# Side-chain changes in a minibinder against a Bacillota histidinol-phosphatase

The target is a histidinol-phosphatase from Bacillota, an enzyme of histidine biosynthesis. The site comprises a stretch of loops and short strands, together with a neighbouring region rich in histidines and charged side chains. A 74-residue minibinder covers it with helices 2 and 3 and a C-terminal loop. All structures and binding outcomes below are computed, and none has been tested by experiment.

Target sequence: METENIKTAADLKSFGEGSTIYLADYHIHPNYSIDADDYSIENYCEKALEIGLKEICFTTHFECDPQRAHLDWLVRCRGTLAPMTGNWLDSYFEEIVRAQDKYAPMGLKVKNGLEVGYDLGLEDAIARVLRYPFDFVIGSVHCVDHVAISSARESHNYFPGKQLTDVVRKYFTTLLEGVKTGLFDVVGHMDLYRRHGLKFFGTDVENAHEGLVEPVLEEMAKRNIGMEINTSSLKHGQNEFYPGKKILLLAKEFGVSVYTTGSDSHRISELGRGIKEAVLLLEDMGLKVSTFERRCSSIIE

Starting binder sequence: MTEEEKLAIGKDLFKEVNKIIKSGNDKKKLSKLFASFAKNLSPDDFYDVMEYYLEMRIKANPDLSKEAIGYDER

Modelled complex:
Amino acid sequence: METENIKTAADLKSFGEGSTIYLADYHIHPNYSIDADDYSIENYCEKALEIGLKEICFTTHFECDPQRAHLDWLVRCRGTLAPMTGNWLDSYFEEIVRAQDKYAPMGLKVKNGLEVGYDLGLEDAIARVLRYPFDFVIGSVHCVDHVAISSARESHNYFPGKQLTDVVRKYFTTLLEGVKTGLFDVVGHMDLYRRHGLKFFGTDVENAHEGLVEPVLEEMAKRNIGMEINTSSLKHGQNEFYPGKKILLLAKEFGVSVYTTGSDSHRISELGRGIKEAVLLLEDMGLKVSTFERRCSSIIE
Amino acid sequence: MTEEEKLAIGKDLFKEVNKIIKSGNDKKKLSKLFASFAKNLSPDDFYDVMEYYLEMRIKANPDLSKEAIGYDER
């Protein structure tokens, strides 16, 4: 993505005039995610219509690491807290089906998805919940040494005294094993360690992937597992998406052919942020954005 | 394992968590406690025990996600 100013009106006109660009946001946390604001699936659907998105996919959190059970084994369901282990997915699917029926006549496609936190050894627990008929499943590495590196608070207590190479090696080792499971449709925010690692390790985070990411990209290409372009970096004051352009170029070279764009919205004001820019970046590279239905990708033409 | 046995283990876990919270809320001690219970149970039994535990935790503090767990945006 260009990390600079929004292009001029002439540039926008020449690229995609008015509503001719099909914009889809494939990473959204409704109020089922306890780290998200209390906005419902319907609230997000109304916002999507307002800002001109054509398609959205909800991807609420699923967490199942026993060493983190005291931290993140909770969801919000029907306005109250509930266990991650309970039957909240029944309510989640029911609510999304209602939204699909309500908003399809209004020109909005609504998809049913999940963002799964992957760590070593969680395959069986994850496979059980994936028996639900999701359209789309993100596999994300949020933790190193069972510490959420996505979290400012947790990373502040973890990164001091660590060697960047050790952290990133563990990150990509975990991600490679996740890709090998075949459980996921795309890898989420592939270089997430950049989010809070920049403060502690400096710009070395920008090249920390070298020699570590390539086996992961190779395995993704073999398995037809895609890459998410995650725009939440803009919220954190970072000029490149997750992953940054270096990894994105490598993904193209390795033959990764499925790409989605997602805001990782946790507040309703974040919906759709950066999606147009992510689409433009992919198009500049000769890559096309995909959408999903029942775990099967289709290219947006 | 019977549902009565799973509930009893969930109650024990709830009591142990309360002790750790009261003594300073040491997150590393909490992680080790849950890992220990997970290690000593089958995955399915641990999952069922956790549901009993979490229901008790939620009942005790309905605002748990906002106050007690230290969770922030991921």

Mutations always refer to the binder. Each mutant is built on the best design so far and compared with it.

## Helices 2 and 3 and the adjoining loop

The first mutant is L54A+S65V. Binder Leu54 rests against target Trp73 and Pro83, and binder Ser65 against target Ile34 and Leu81. The predicted effect on binding is a large loss. Val65 keeps the serine's partners, but Ala54 no longer reaches Trp73, and binder Glu55 and Ile58 lose contact with Pro83. Thinner hydrophobic packing is the likely cause, although the mutations are not tested separately.

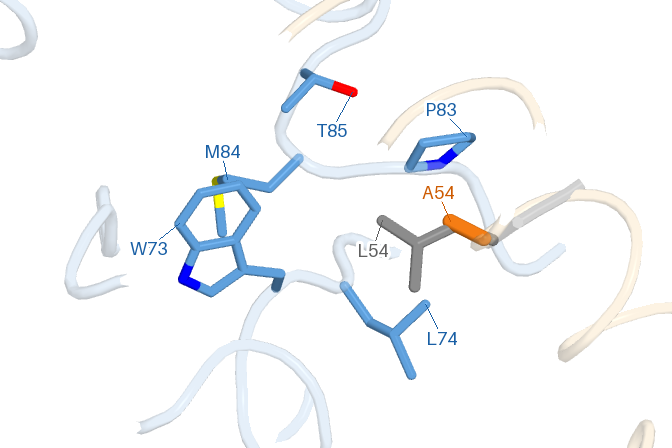
L54A with target Trp73, Leu74, Pro83, Met84 and Thr85; in all close-ups the old side chain is gray, the new one orange and target residues blue. The close-ups each come from a single predicted structure, whose polar contacts are dashed; the discussion ignores those that don't recur across predictions.

In A38F+F46M, both original residues touch target Pro66, and Phe46 also meets target Trp73. When the pair is introduced, predicted binding declines sharply. Both replacements still touch Pro66, but Met46 misses Trp73, and binder Ser31 loses its hydrogen bond to the backbone of target Gln67. The lost aromatic contact, the added bulk at position 38, or both could be responsible.

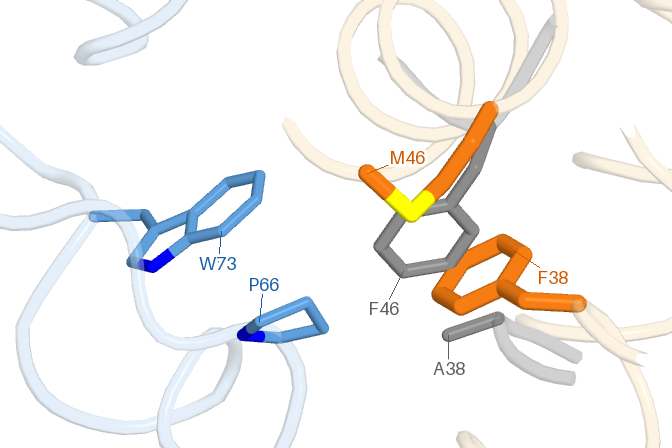
F46M and A38F with target Pro66 and Trp73.

A35D+P62R replaces an alanine lying against target Gln67 and a proline that only grazes target Leu81. This mutant's predicted affinity sinks below that of the starting design. Asp35 still touches Gln67, Arg62 finds no steady partner, and binder Ser65 leaves target Ile34 and Leu81. A carboxylate may be costly to bury, and removing the proline may loosen the loop.

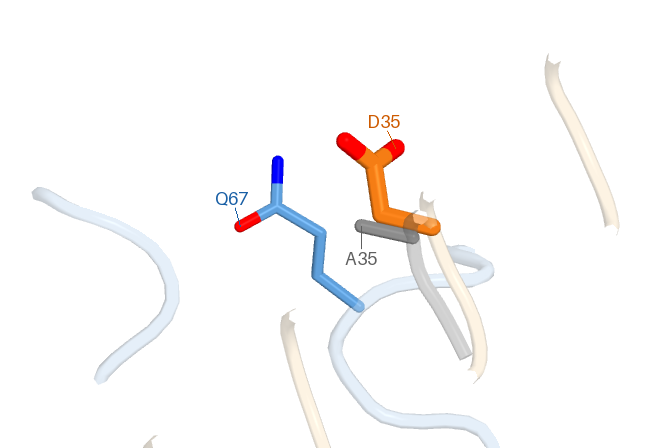
A35D with target Gln67.

L54G+L64R removes two leucines, the first in contact with target Trp73 and Pro83, the second with target Leu74. The computed comparison favors the starting design by a wide margin. The mutant cannot be placed reliably on the target, so its contacts are unknown. Glycine offers no side chain and tends to destabilize helices, while arginine brings charge to a hydrophobic contact, so either could contribute.

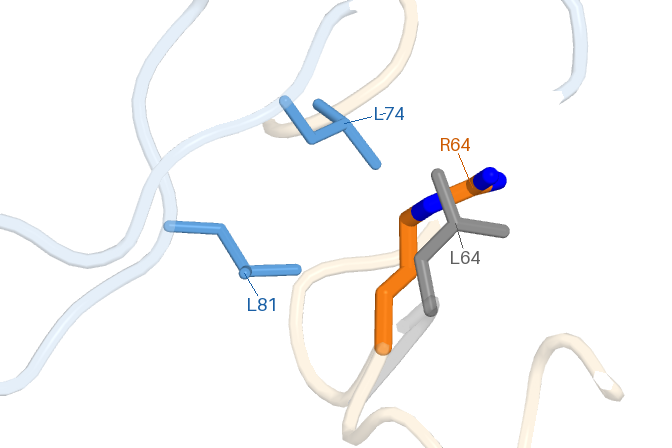
L64R with target Leu74 and Leu81.

## The Gln67 contact and the C-terminal loop

A35L enlarges the binder alanine beside target Gln67. The modelled interface is plausibly more stable, and A35L is carried forward. Leu35 keeps the same partner, while binder Arg74 gains a contact with target His142 and binder Glu55 loses one with target Pro83. Leucine probably covers the aliphatic part of the glutamine more fully than alanine does, and it suits a helix well.

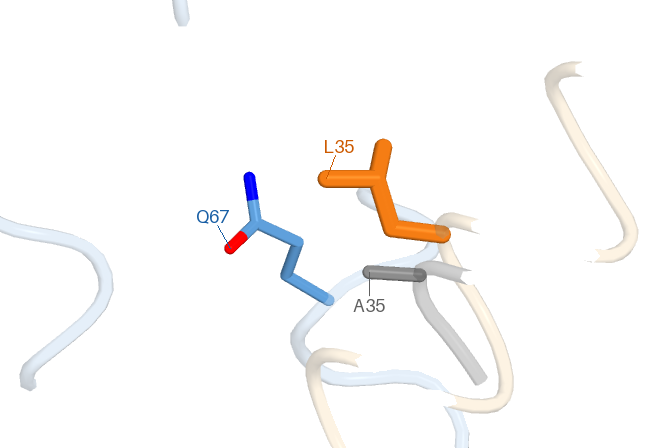
A35L with target Gln67.

L35Q+Y71S changes that leucine along with binder Tyr71, which lies against target Ile34, Asp35 and Asp72. With both mutations in the sequence, affinity is expected to be lower. Gln35 maintains contact with target Gln67, but Ser71 only brushes Asp35. Loss of the broad ring is a likely cost, possibly compounded by greater polarity at position 35.

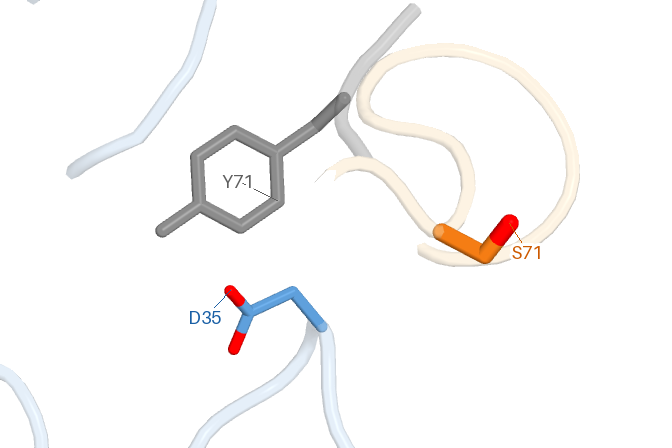
Y71S with target Asp35, the old binder superimposed on the new pose.

F34L+L35F swaps two neighbours in helix 2, where Phe34 covers target Ala69 and His70 and Leu35 meets target Gln67. The prediction is a large loss of binding. Each position retains its partners, and binder Glu55 even regains target Pro83, so the contacts do not explain the result. Shape may matter here as well as hydrophobicity.

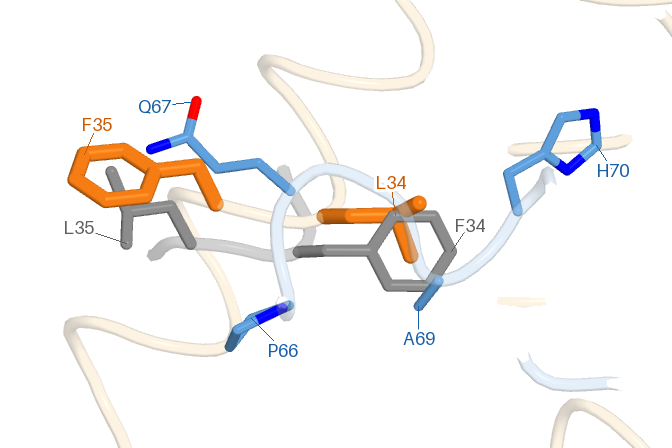
F34L and L35F with target Pro66, Gln67, Ala69 and His70.

L64M alters the loop leucine that touches target Leu74. On its introduction, predicted binding holds about steady, and the mutation is not kept. Met64 lies against target Leu81 instead, and binder Ile69 picks up target Ile34. One hydrophobic contact appears to substitute for another.

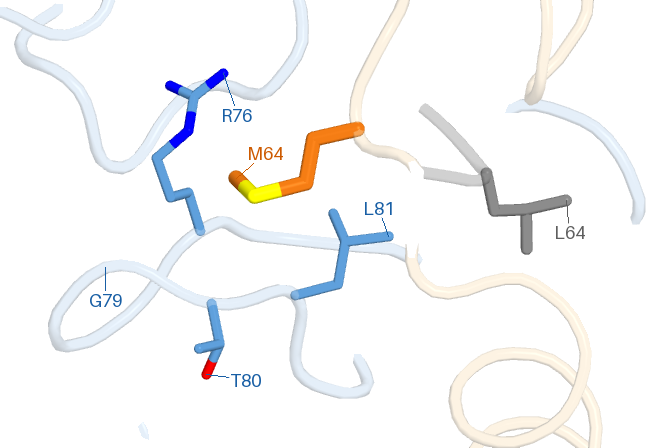
L64M with target Arg76, Gly79, Thr80 and Leu81, the old binder superimposed on the new pose.

F46M+Y71W changes two aromatics: Phe46, against target Pro66 and Trp73, and Tyr71, against target Ile34, Asp35 and Asp72. Predicted affinity falls far below that of the best design so far. Met46 again misses Trp73. Trp71 hydrogen-bonds to target Asp72 but gives up Ile34 and Asp35, and the binder's own Asp72 loses its bond to the backbone of target Arg153. The new hydrogen bond apparently cannot offset these losses.

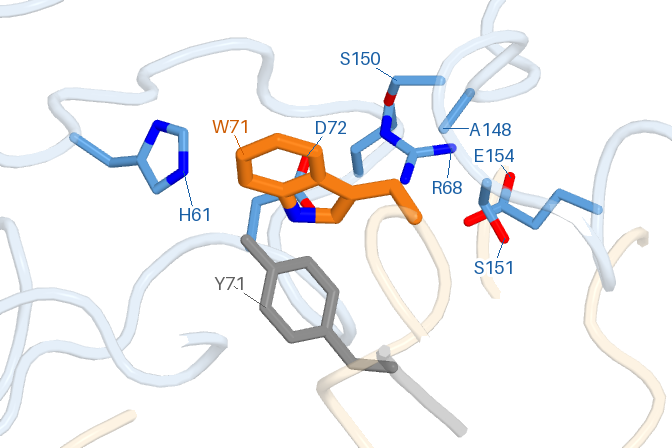
Y71W with target His61, Arg68, Asp72, Ser150 and Ser151, the old binder superimposed on the new pose.

## The C terminus and the helical face

In Y47F+R74Y, binder Tyr47 starts against target Trp73, Thr85 and Ala125. The binder's terminal Arg74 forms a salt bridge with target Glu63, hydrogen-bonds to target Asp35 and His142, and touches target His61 and Ser150. The computed advantage goes to the mutant, which becomes the best design so far.

Phe47 adds target Cys64 to its partners. Tyr74 keeps the backbone bond to Asp35, lies among target His61, Glu63, Asp72, His142 and Ala148, and hydrogen-bonds to target Arg68 and Asp72. A ring with a polar tip seems to suit this pocket even without the salt bridge, though the gain cannot be assigned to either mutation alone.

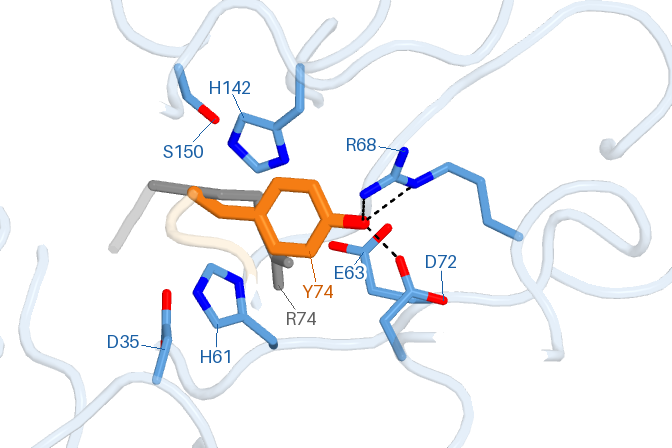
R74Y with target Asp35, His61, Glu63, Arg68, Asp72 and His142.

F34L+I69D replaces the phenylalanine over target Ala69 and His70 and an isoleucine in marginal contact with target Ile34, Leu71 and Leu74. The modelled interface is plausibly much less stable. Leu34 keeps both partners and Asp69 makes a backbone hydrogen bond to target Arg153, but binder Leu64 leaves target Leu81 and binder Lys66 leaves target Asp35. The new charge may displace the loop. F34L is also suspect, since both mutants containing it fare badly, but it is never tested alone.

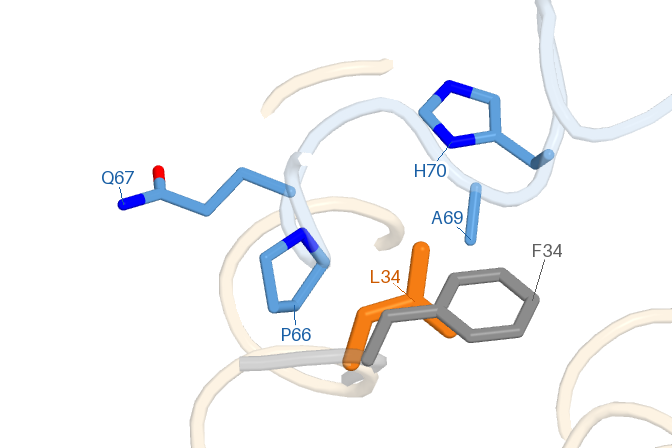
F34L with target Pro66, Gln67, Ala69 and His70.

F47W+E55T acts on helix 3, where Phe47 contacts target Cys64, Trp73, Thr85 and Ala125, and Glu55 only skims target Pro83. With this pair in place, affinity is predicted to be higher, and both mutations are retained. Trp47 trades Ala125 for target Phe62 and hydrogen-bonds to the backbone of Thr85, while Thr55 stays peripheral. The indole, with its larger surface and NH donor, is the more plausible source of the gain, although no mutant isolates it.

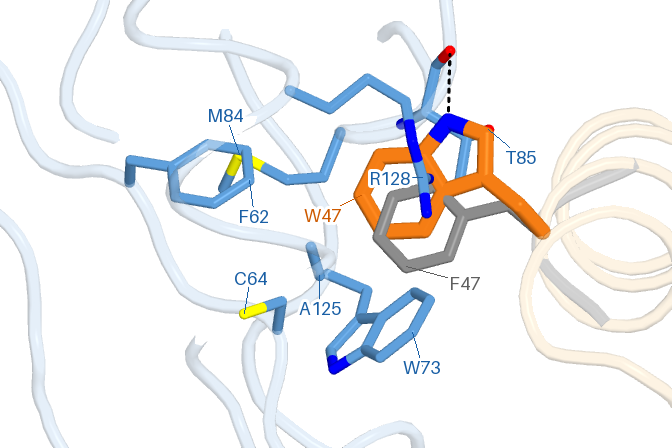
F47W with target Phe62, Cys64, Trp73, Thr85 and Ala125.

K27N+E51D changes a lysine at the fringe of target His70 and a glutamate resting on target Thr85. The binding prediction is essentially unchanged, and the pair is set aside. Asn27 remains marginal, whereas Asp51 hydrogen-bonds to Thr85 and the backbone of target Gly86. Such bonds may merely replace those made with water.

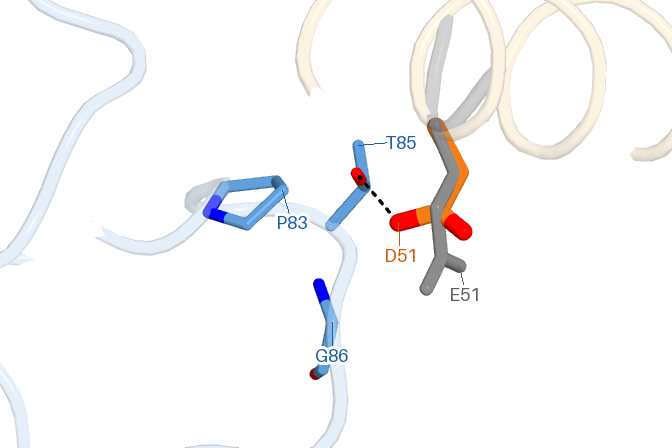
E51D with target Pro83, Thr85 and Gly86.

L54K+Y74K substitutes lysines for the leucine against target Trp73 and Pro83 and for the tyrosine in the pocket by target His61 and His142. When both are introduced, predicted binding drops steeply. Lys54 keeps its partners, adds target Leu74 and bonds to the backbone of target Ala69, but carries a charge into hydrophobic surroundings. Lys74 retains Asp35, His61 and His142 while losing the tyrosine's other contacts, including the hydrogen bonds to target Arg68 and Asp72. Both changes probably carry a cost.

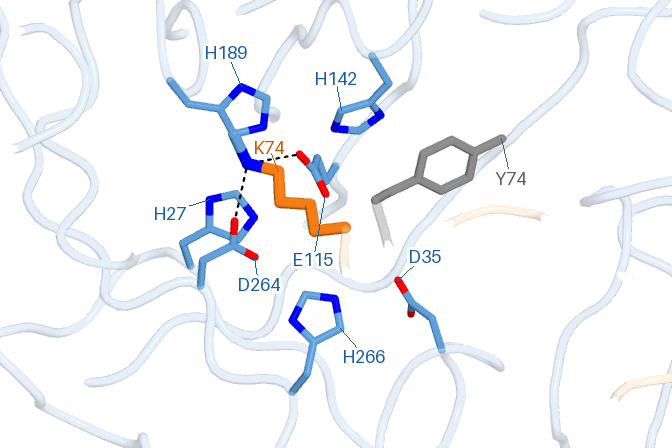
Y74K with target His27, Asp35, Glu115, His142, His189, Asp264 and His266.

## Helix 2 and the edges of the site

S31N changes a serine that sits against target Gln67 and hydrogen-bonds to its backbone. The mutant's predicted affinity is far below that of the best design so far. Asn31 bonds to target His70 instead, and binder Phe34 loses target Ala69. The longer side chain seems unable to reproduce the serine's geometry and may shift helix 2.

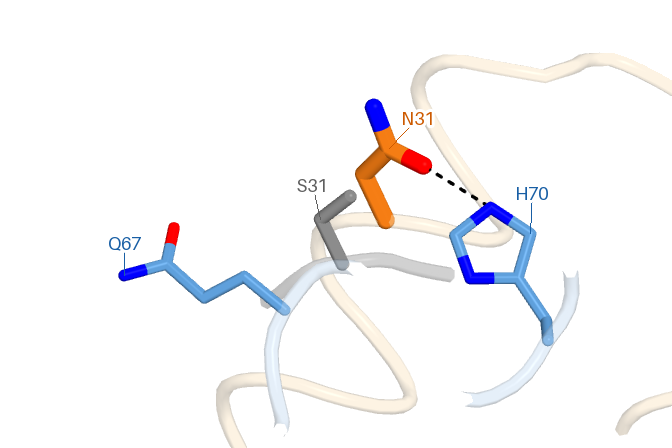
S31N with target Gln67 and His70.

S31L puts a hydrophobic side chain in place of the same serine at target Gln67. The computed advantage stays with the best design so far, though by less than for S31N. Leu31 makes only glancing contact with target Gln67 and His70, and binder Leu30, Phe34 and Ala38 lose target His70, Ala69 and Pro66, respectively. Together, the two single mutants suggest that this position needs both small size and the backbone hydrogen bond.

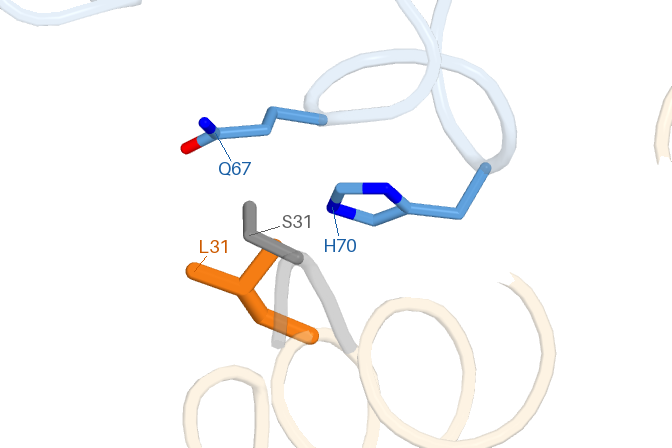
S31L with target Gln67 and His70.

P43L+E67R replaces a proline just within reach of target Arg128 and a glutamate with no consistent target partner. The modelled interface is plausibly about as stable as before, and neither mutation is kept. Leu43 contacts target Asp124, Ala125 and Arg128, and Arg67 grazes target Arg153. Binder Glu73 meanwhile loses its backbone bond to target Ser150, and binder Tyr74 loses target Ala148, so gains at the rim may be offset elsewhere.

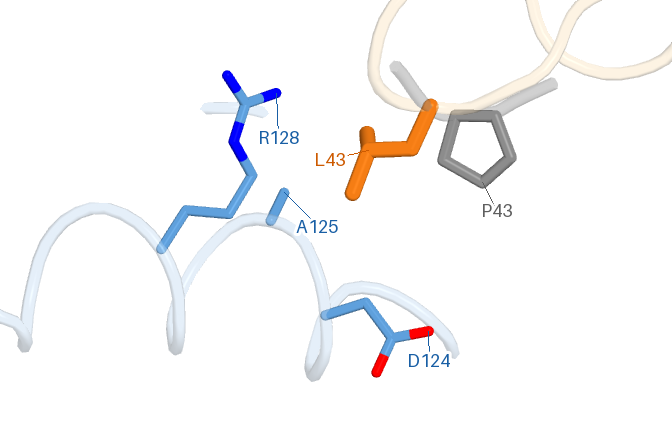
P43L with target Asp124, Ala125 and Arg128.

## The assembled interface

The best design overall differs from the start by A35L+Y47W+E55T+R74Y. It is predicted to bind far better, and its interface is modelled with confidence.

Final binder sequence: MTEEEKLAIGKDLFKEVNKIIKSGNDKKKLSKLFLSFAKNLSPDDFWDVMEYYLTMRIKANPDLSKEAIGYDEY

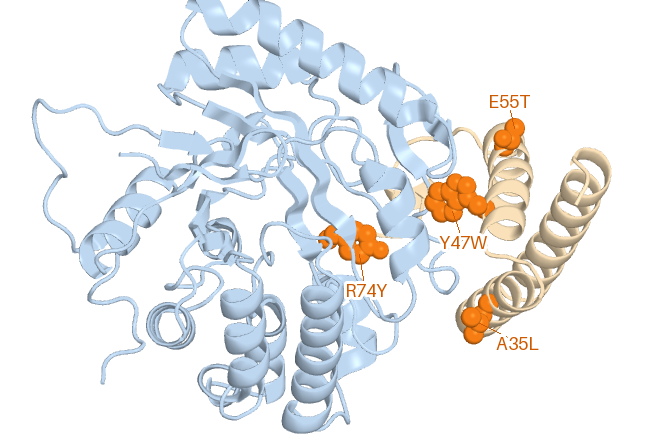
The final complex, with the target pale blue, the binder pale orange and side chains that differ from the start as orange spheres.

The predictions favor a hydrophobic helix 3 face over target Pro66, Trp73 and Pro83, built from binder Phe46, Trp47, Met50, Leu54 and Ile58. Position 47 suits a large aromatic that can also bond to the backbone of target Thr85. On helix 2, they favor serine at 31 and leucine at 35, both against target Gln67, the two preferences established by single mutants. Phenylalanine at 34 is favored less directly.

In the binder's loop, position 64 accepts leucine or methionine, while tyrosine is favored at 71, beside target Ile34 and Asp35, and at 74, where it combines ring contacts with hydrogen bonds to target Arg68 and Asp72. Salt bridges from binder Asp44 to target Arg128 and from binder Glu73 to target Lys235 are present in both the starting and final designs but are untested.

The predictions argue most clearly against enlarging Ser31. On the evidence of paired mutations, they also disfavor shrinking or charging Leu54, replacing Phe34 or Phe46 with aliphatic residues, and placing charge at binder positions 35, 64 or 69. Extra contacts at peripheral positions such as 43 and 51 bring no evident predicted benefit.